# Reshaping a minibinder's interface with a peptidase A2 domain

The starting design was an 85-residue minibinder modelled against a peptidase A2 domain-containing protein from Methanomicrobia. Every structure and binding outcome here came from computation, and none was measured.

Target sequence: MGRVFREVKIRSNIGEDEVRALFDTGASRTFIRNDIAKKIGSLVELRRPRIATLGDGENKIKIKEGIFLEISLDDYVISTDADVSDKLAHELIIGASTMQEWGIVVDAESEKVVIKERKTSFELV

Starting binder: VEFTDDGTARVTLRYNADGVTTEYLVELEPDESLPSDLDEADEYVDRAVPSDDPDLKLAVKHAMGRVALEAGEPPPSRFRVRLRN

Folding the sequences together gives this model.
């Protein structure tokens, strides 16, 4: 399993913050700790709460709220929905689904996070 | 992002694929009948984007998110999305 930490800037509808993000290929979804989330954005109550399994494989938590994030990673801005929980030890966990969408690769040996060169690109003008 | 008086928002998306750049106009129209659930955005994108291009769908979803953040709304849930080129 690949796990790498990076400092990132995150933004939602109220404000922004700099946090230490854990890029964790063992987590399927992206999670943000409640105290960070409510500082930068309005939380959205999920119509269907879900059960999430944290990276240790044994802990299940009930997710009732989400938040939409923009994340600045090097020269790229990515975005994702994030599940909100007050049971996280980490500020932000970026999971496999987000990494696959954006072509993010974790290199645990070099402790680097790299966005793969893609055949496509886009820009908001 | 351009906002109109009726709350319609527009953003231009430049999308490059296979060496070809296409400019899309992403229009978001307020629709109070839409739920405020984050999970619904994927369905809106699927309806608005006529191709099975996952990179274009990601770009459109990213544009919807940017509009919502600039409008001060927590999700892009109350807008109907249209994609034009």
């Amino acid at each position: 399993m690949g796990r790498v930490f990076r400092e990132v800037k995150i933004r939602s509808n109220i404000g922004e913050d700099e946090v230490r993000a854990l890029f964790d290929t063992g987590a399927s979804r992206t999670f943000i700790r409640n105290d960070i989330a409510k500082k930068i954005g309005s939380l959205v109550e999920l119509r269907r709460p879900r059960i999430a399994t944290l990276g240790d494989g044994e802990n299940k938590i009930k997710i009732k709220e989400g938040i939409f994030l923009e994340i600045s990673l090097d020269d790229y801005v990515i975005s994702t929905d994030a599940d909100v929980s007050d049971k996280l030890a980490h500020e932000l966990i970026i999971g496999a689904s987000t990494m696959q969408e954006w072509g993010i690769v974790v290199d645990a040996e070099s402790e680097k996070v790299v966005i793969k060169e893609r055949k496509t690109s886009f820009e908001l003008v | 992002v351009e906002f109109t008086d009726d709350g319609t928002a527009r953003v231009t998306l430049r999308y490059n694929a296979d060496g070809v750049t296409t400019e899309y106009l992403v229009e978001l129209e307020p629709d109070e009948s839409l739920p405020s659930d984050l999970d619904e955005a994927d369905e809106y994108v699927d309806r608005a984007v006529p191709s099975d291009d996952p990179d274009l769908k990601l770009a459109v979803k990213h544009a919807m998110g940017r509009v919502a953040l600039e409008a001060g709304e927590p999700p892009p849930s109350r807008f109907r999305v249209r994609l034009r080129n």

The binder's second strand paired with the target's C-terminal strand, hydrogen bonding through the backbone to target Ser121, Glu123 and Val125. Its second helix lay across the neighbouring surface, from target Trp102 and Phe122 to Phe68 and Glu70. Its first helix set Leu38 against target Val44, Gly66 and Ile67, with acidic side chains reaching target Arg47 and Arg50.

All mutations below were made in the binder, and each mutant was compared with its parent, the best design up to that point.

## The two helices and the paired strand

The Leu38Met/Leu58Phe mutant was predicted to bind far less avidly than the parent. Met38 in the first helix added target Phe68 and Asp81 to leucine's contacts. Phe58 in the second stayed on target Glu101 and Trp102 and also reached Arg118 and Phe122. However, binder His62 and Arg66 lost some packing, suggesting that the new side chains disturbed how the helix sat.

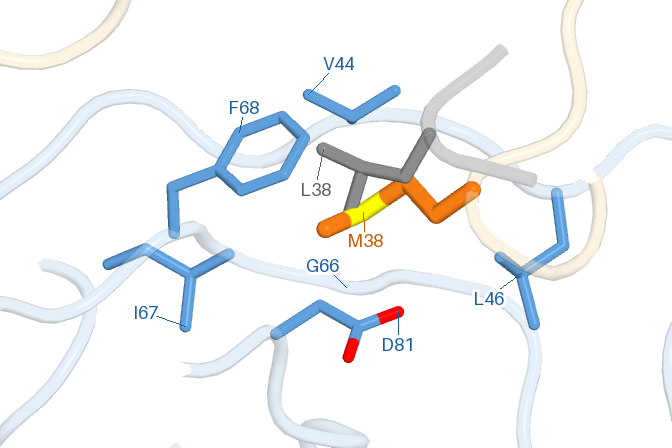
Leu38Met near target Val44, Phe68 and Asp81, with the old side chain gray, the new one orange and target residues blue. Each close-up shows one of several predicted models, with close polar atoms joined by dashes; only those that persist from model to model count as bonds in the text.

With Leu13Arg/Arg14His in the paired strand, predicted binding fell steeply. Leu13 had rested on target Phe122 and Leu124, and Arg14 on Val125, but the mutant could not be placed reliably. Putting a charge against that hydrophobic surface was one plausible cause.

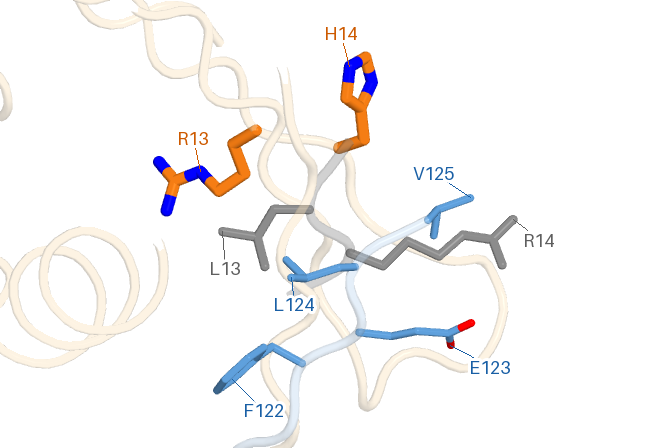
Leu13Arg/Arg14His laid onto the parent's pose, beside target Phe122 to Val125.

The binder bearing Leu38Tyr/Leu58Lys engaged the target much less tightly in the model. Tyr38 held no consistent contact where leucine had packed. Lys58 hydrogen bonded to the backbone of target Glu101, but brought a positive charge near target Arg118, which may have offset that bond.

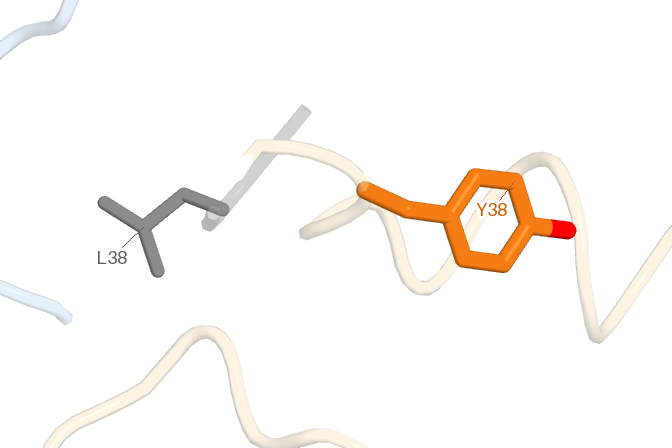
Leu38Tyr, with the parent laid onto the new pose and no target residue close enough to draw.

Leu58Trp/Leu69Ile rendered the binder far less potent in the prediction. Leu69, late in the second helix, had nestled among target Ser12, Asn13, Phe68 and Glu70. No dependable pose emerged, so contacts could not show whether tryptophan's bulk or isoleucine's branching was responsible.

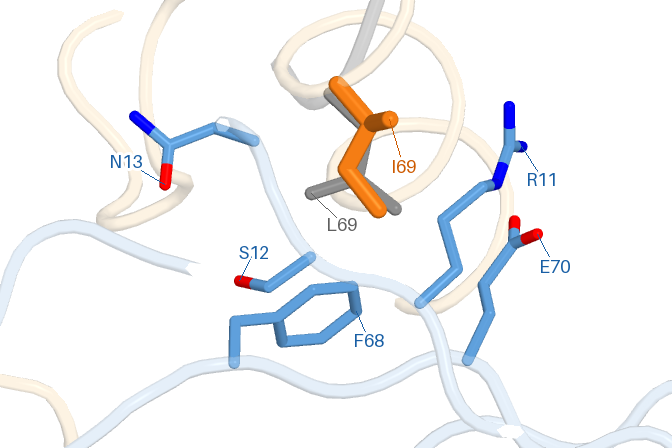
Leu69Ile laid onto the parent's pose, near target Ser12, Asn13, Phe68 and Glu70.

With Tyr15Arg/Leu69Phe in place, the binder was expected to underperform the parent badly. Strand residue 15 traded target Thr120 for Phe122, and binder Asp55 also stopped packing against Thr120. Phe69 kept leucine's partners, so the contacts offered little explanation for so large a drop.

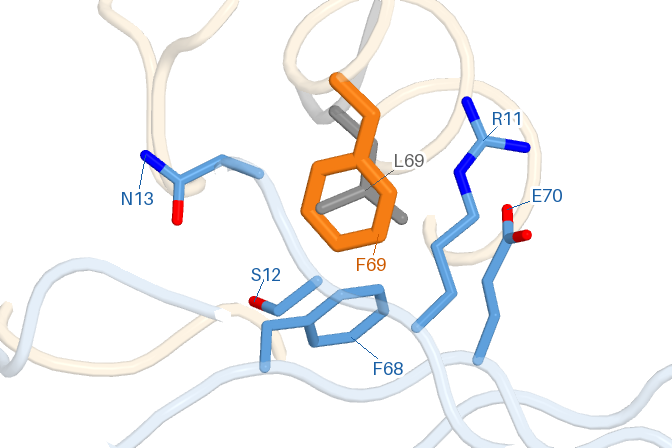
Leu69Phe among target Arg11, Ser12, Asn13, Phe68 and Glu70.

## The middle of the second helix and the strand

The Pro50Glu/Lys61Arg mutant was predicted to bind more avidly, and it became the parent. Loop position 50 made no lasting target contact before or after. Lys61 in the second helix had only grazed target Asp81, whereas Arg61 formed a salt bridge with it and lay against target Phe68. Arginine's long reach and flat charged group suit an acid beside an aromatic ring, though an indirect benefit from Glu50 remained possible.

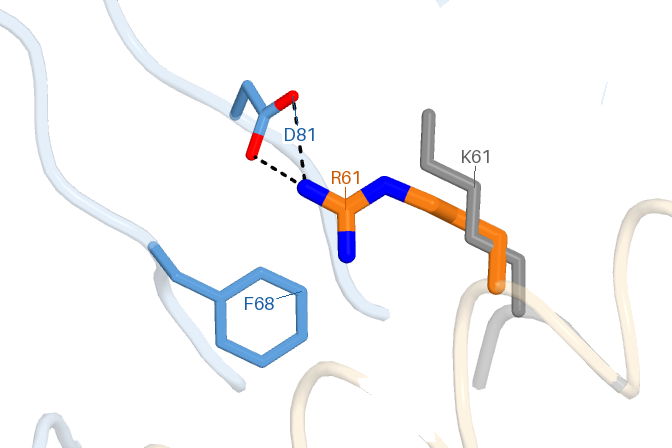
Lys61Arg beside target Phe68 and Asp81.

When Arg14Gln/Leu58His was made in this new parent, modelled binding dropped sharply. Arg14 had by now formed a salt bridge with target Glu123, which neutral glutamine lost while keeping the backbone pairing. His58 gained a hydrogen bond to target Glu101 and touched Phe122, but its polar ring may have been a poor substitute for leucine against Trp102.

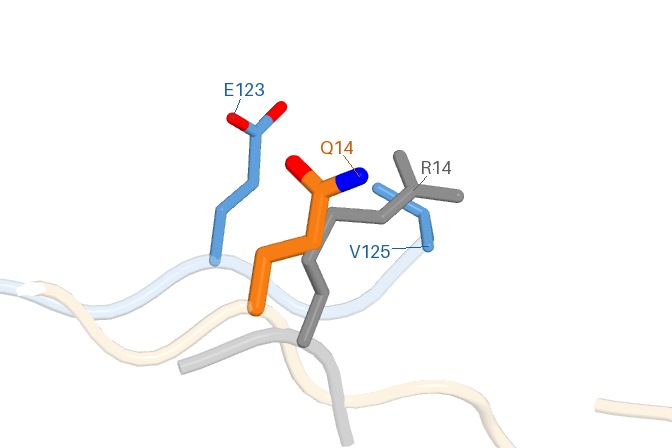
Arg14Gln beside target Glu123 and Val125.

The binder bearing Leu13Met/Tyr15Leu was computed to hold the target far less tightly. Met13 kept target Leu124 but lost Phe122, which Leu15 now touched alongside Thr120. Binder Arg14 also stopped packing on target Glu123. Hydrophobic character alone was apparently insufficient along this strand.

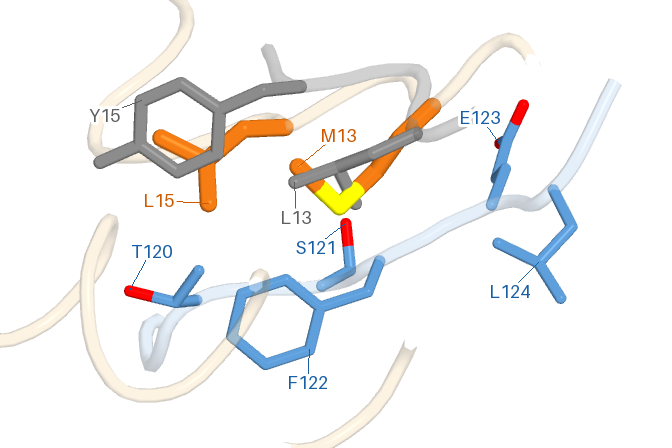
Leu13Met/Tyr15Leu along target Thr120 to Leu124.

Arg14Tyr/Gly65Leu lowered the binder's predicted potency. Tyr14 gave up the salt bridge to target Glu123. Leu65 packed on target Phe68 and Ser79, where the helix's glycine had scarcely made contact, but binder Val11 and Leu38 lost packing elsewhere. Filling that space may have shifted the binder.

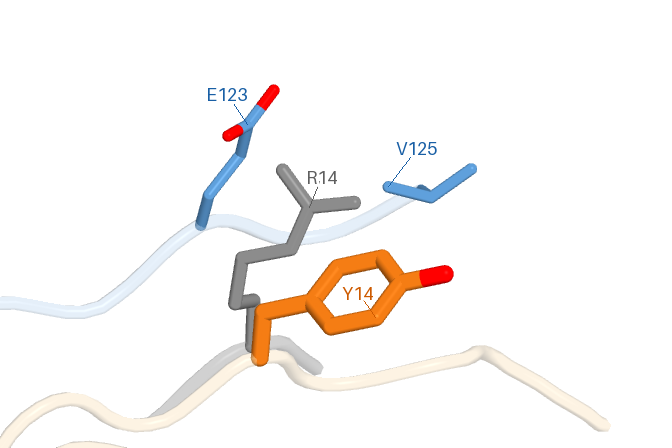
Arg14Tyr beside target Glu123 and Val125.

## The end of the second helix and its strand neighbours

With Ala59Val/Leu69Tyr, the binder fell far short of the parent in the prediction, and its position on the target was uncertain. Ala59 had sat against target Phe122, and Leu69 in the patch spanning target Arg11 to Asn13, Phe68 and Glu70. Either enlargement might have spoiled the fit.

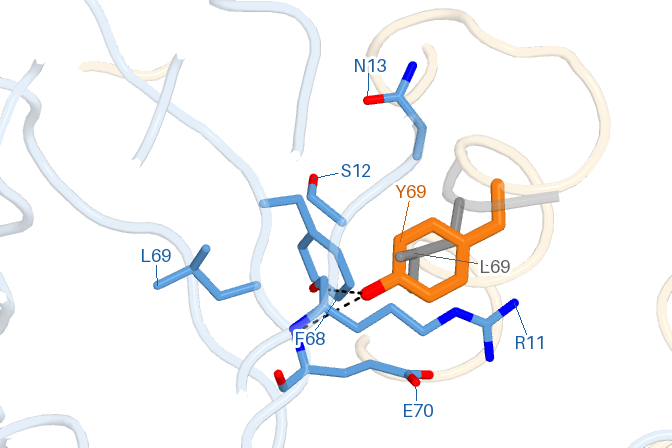
Leu69Tyr near target Arg11, Asn13, Phe68 and Glu70.

The Arg66Lys/Leu69Thr mutant was expected to bind less avidly than the parent. Lys66 lost arginine's salt bridge to target Glu70 yet stayed near the like charge of target Arg11. The smaller Thr69 retained only target Ser12. Both changes plausibly loosened this end of the helix.

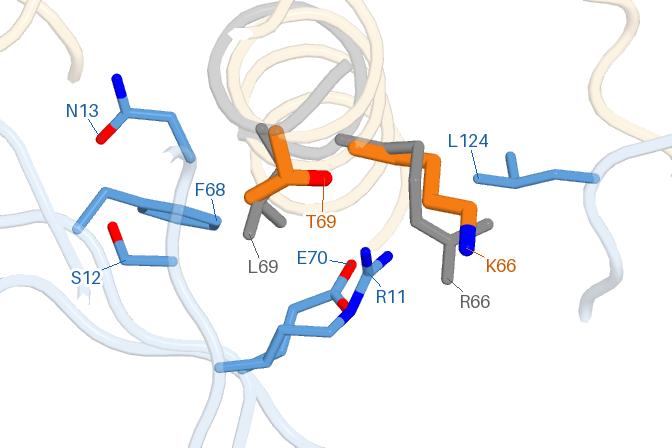
Arg66Lys/Leu69Thr near target Arg11, Ser12, Glu70 and Leu124.

On making Tyr15Thr/Leu69Gln, computed binding went down a long way. Thr15 touched target Thr120 and Phe122, but binder Asn16 lost its backbone bond to target Ser121, hinting at a frayed strand pairing. Polar Gln69 kept only target Asn13 and Phe68.

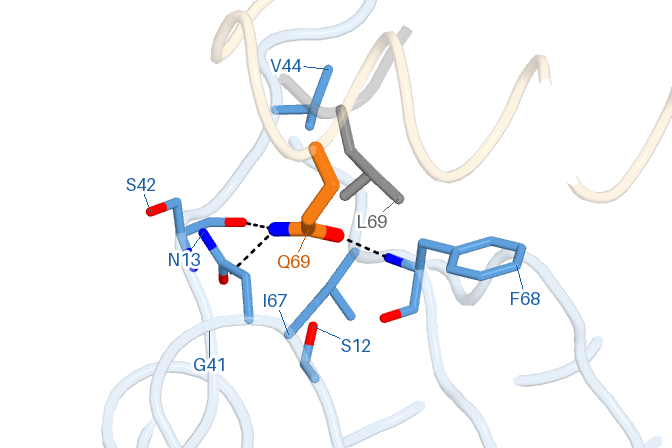
Leu69Gln near target Asn13 and Phe68, with the parent laid onto the new pose.

The binder bearing Leu69Tyr/Pro75Ser was modelled as engaging much less tightly. Tyr69 merely brushed target Asn13, and loop residue Ser75 skimmed target Val44, where the parent's proline had no stable contact. Binder Glu40 lost its salt bridge to target Arg47 and His62 left target Trp102, so the disturbance seemed to spread widely.

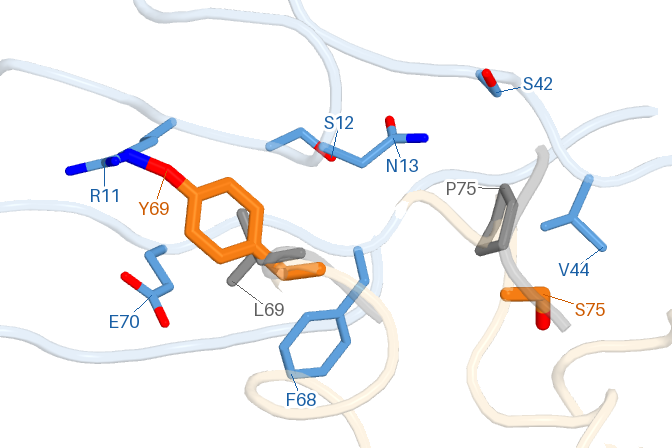
Leu69Tyr/Pro75Ser near target Asn13, Val44 and Phe68.

Tyr15Trp/Arg66Gln left the binder less potent in the model. Trp15 kept target Thr120 and added Phe122. Gln66 avoided the like charge of target Arg11 but replaced the Glu70 salt bridge with a hydrogen bond. Binder Asp55, His62 and Leu69 lost some packing, which may have outweighed the gains.

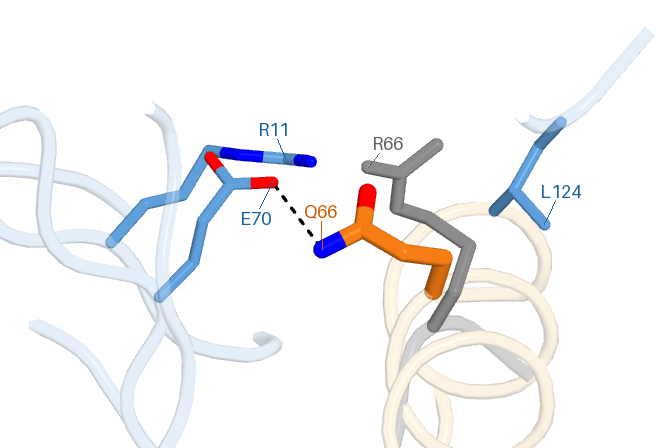
Arg66Gln beside target Arg11, Glu70 and Leu124.

With Arg14Glu/Arg66Glu in place, the binder was predicted to underperform the parent. Both charge reversals put an acid beside a former salt-bridge partner, target Glu123 and Glu70 respectively. Glu66 did pair with target Arg11, but this apparently failed to compensate.

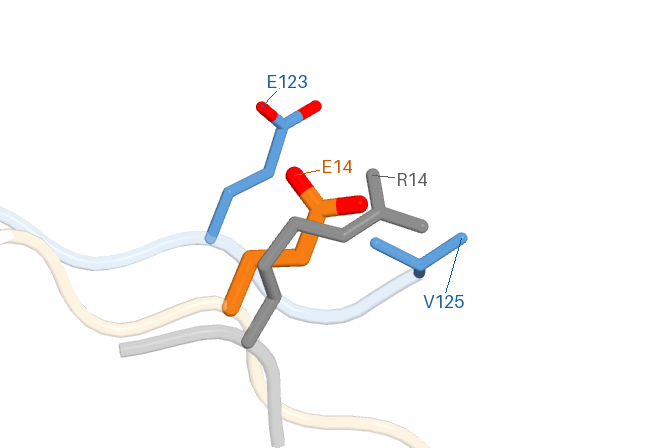
Arg14Glu beside target Glu123 and Val125.

## The first helix and target Arg47

The Ala17Ile/Glu40Arg mutant was predicted to bind about as well as the parent, which was retained. Arg40 packed against target Arg47, replacing a salt bridge with like charges. On the strand, Ile17 settled on target Thr120, which alanine had hardly reached, and binder Asp18 gained a backbone bond to target Lys119. These effects may have cancelled, or the bridge may have mattered little.

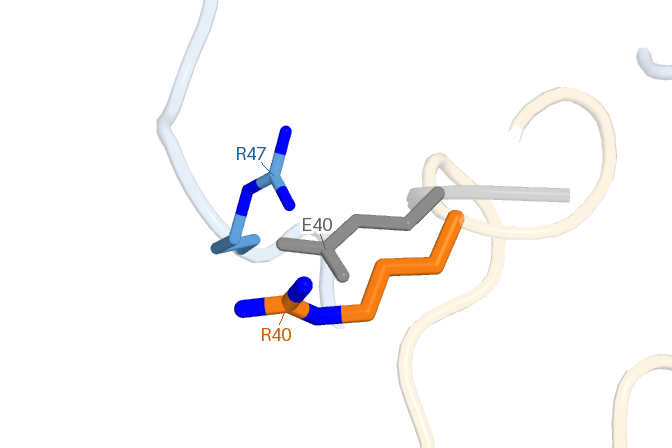
Glu40Arg beside target Arg47.

With Leu38Phe/Glu40Thr, predicted binding went up, and the mutant was carried forward. Phe38 kept the parent's contacts with target Val44 and Gly66 and extended to Leu46, Ile67 and Asp81. Thr40 hydrogen bonded to target Arg47, while binder Asp39 and Glu43 formed salt bridges to it. Some packing along the target's C-terminal strand was lost. The nonpolar ring and rearranged charges could both have helped, but neither mutation was tested alone.

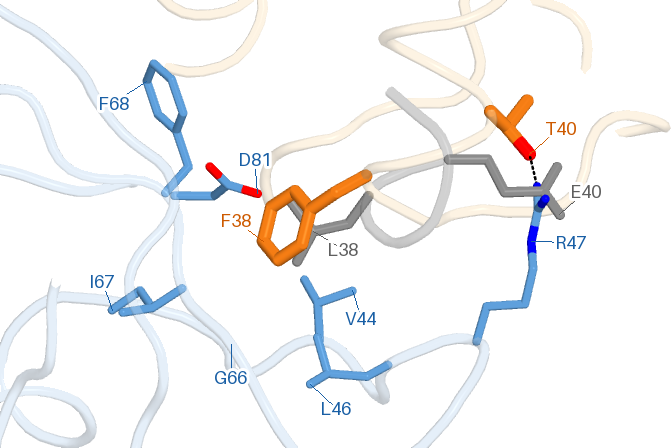
Leu38Phe/Glu40Thr near target Val44, Leu46, Arg47, Ile67 and Asp81.

## What this target wants from a binder

The best design overall carried Leu38Phe/Glu40Thr/Pro50Glu/Lys61Arg. It had a confidently modelled interface and was predicted to bind better than the starting design.

Final binder: VEFTDDGTARVTLRYNADGVTTEYLVELEPDESLPSDFDTADEYVDRAVESDDPDLKLAVRHAMGRVALEAGEPPPSRFRVRLRN

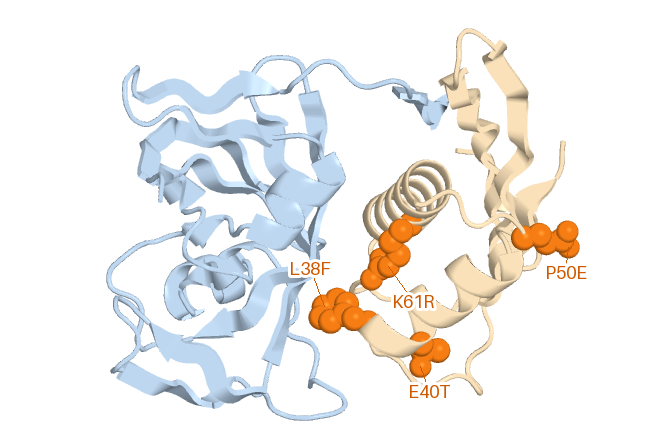
The final complex, with the target pale blue, the binder pale orange and side chains that differ from the start as orange spheres.

Because mutations came in pairs, preferences at single positions remained inferences. The predictions favored a strand paired with target Ser121 to Val125, with binder Leu13 on Phe122 and Leu124, Arg14 beside Glu123, and Tyr15 on Thr120. On the second helix, they favored Leu58 against target Trp102, Arg66 reaching target Glu70, and Leu69 between target Asn13 and Phe68. Every mutant that replaced one of these residues had weaker predicted binding, even when it added contacts. Binder Asp55 and His62 also supported the interface but were never varied.

The favored changes placed phenylalanine at binder position 38 against target Val44 and Leu46, and threonine at 40 amid acids surrounding target Arg47. Arginine at 61 was favored together with Glu50, although its bridge to target Asp81 was not a steady feature of the final model. The predictions argued against exchanging the fitted leucines at 13, 58 and 69, enlarging the small residues at 59 and 65, or removing the arginines that faced target Glu123 and Glu70.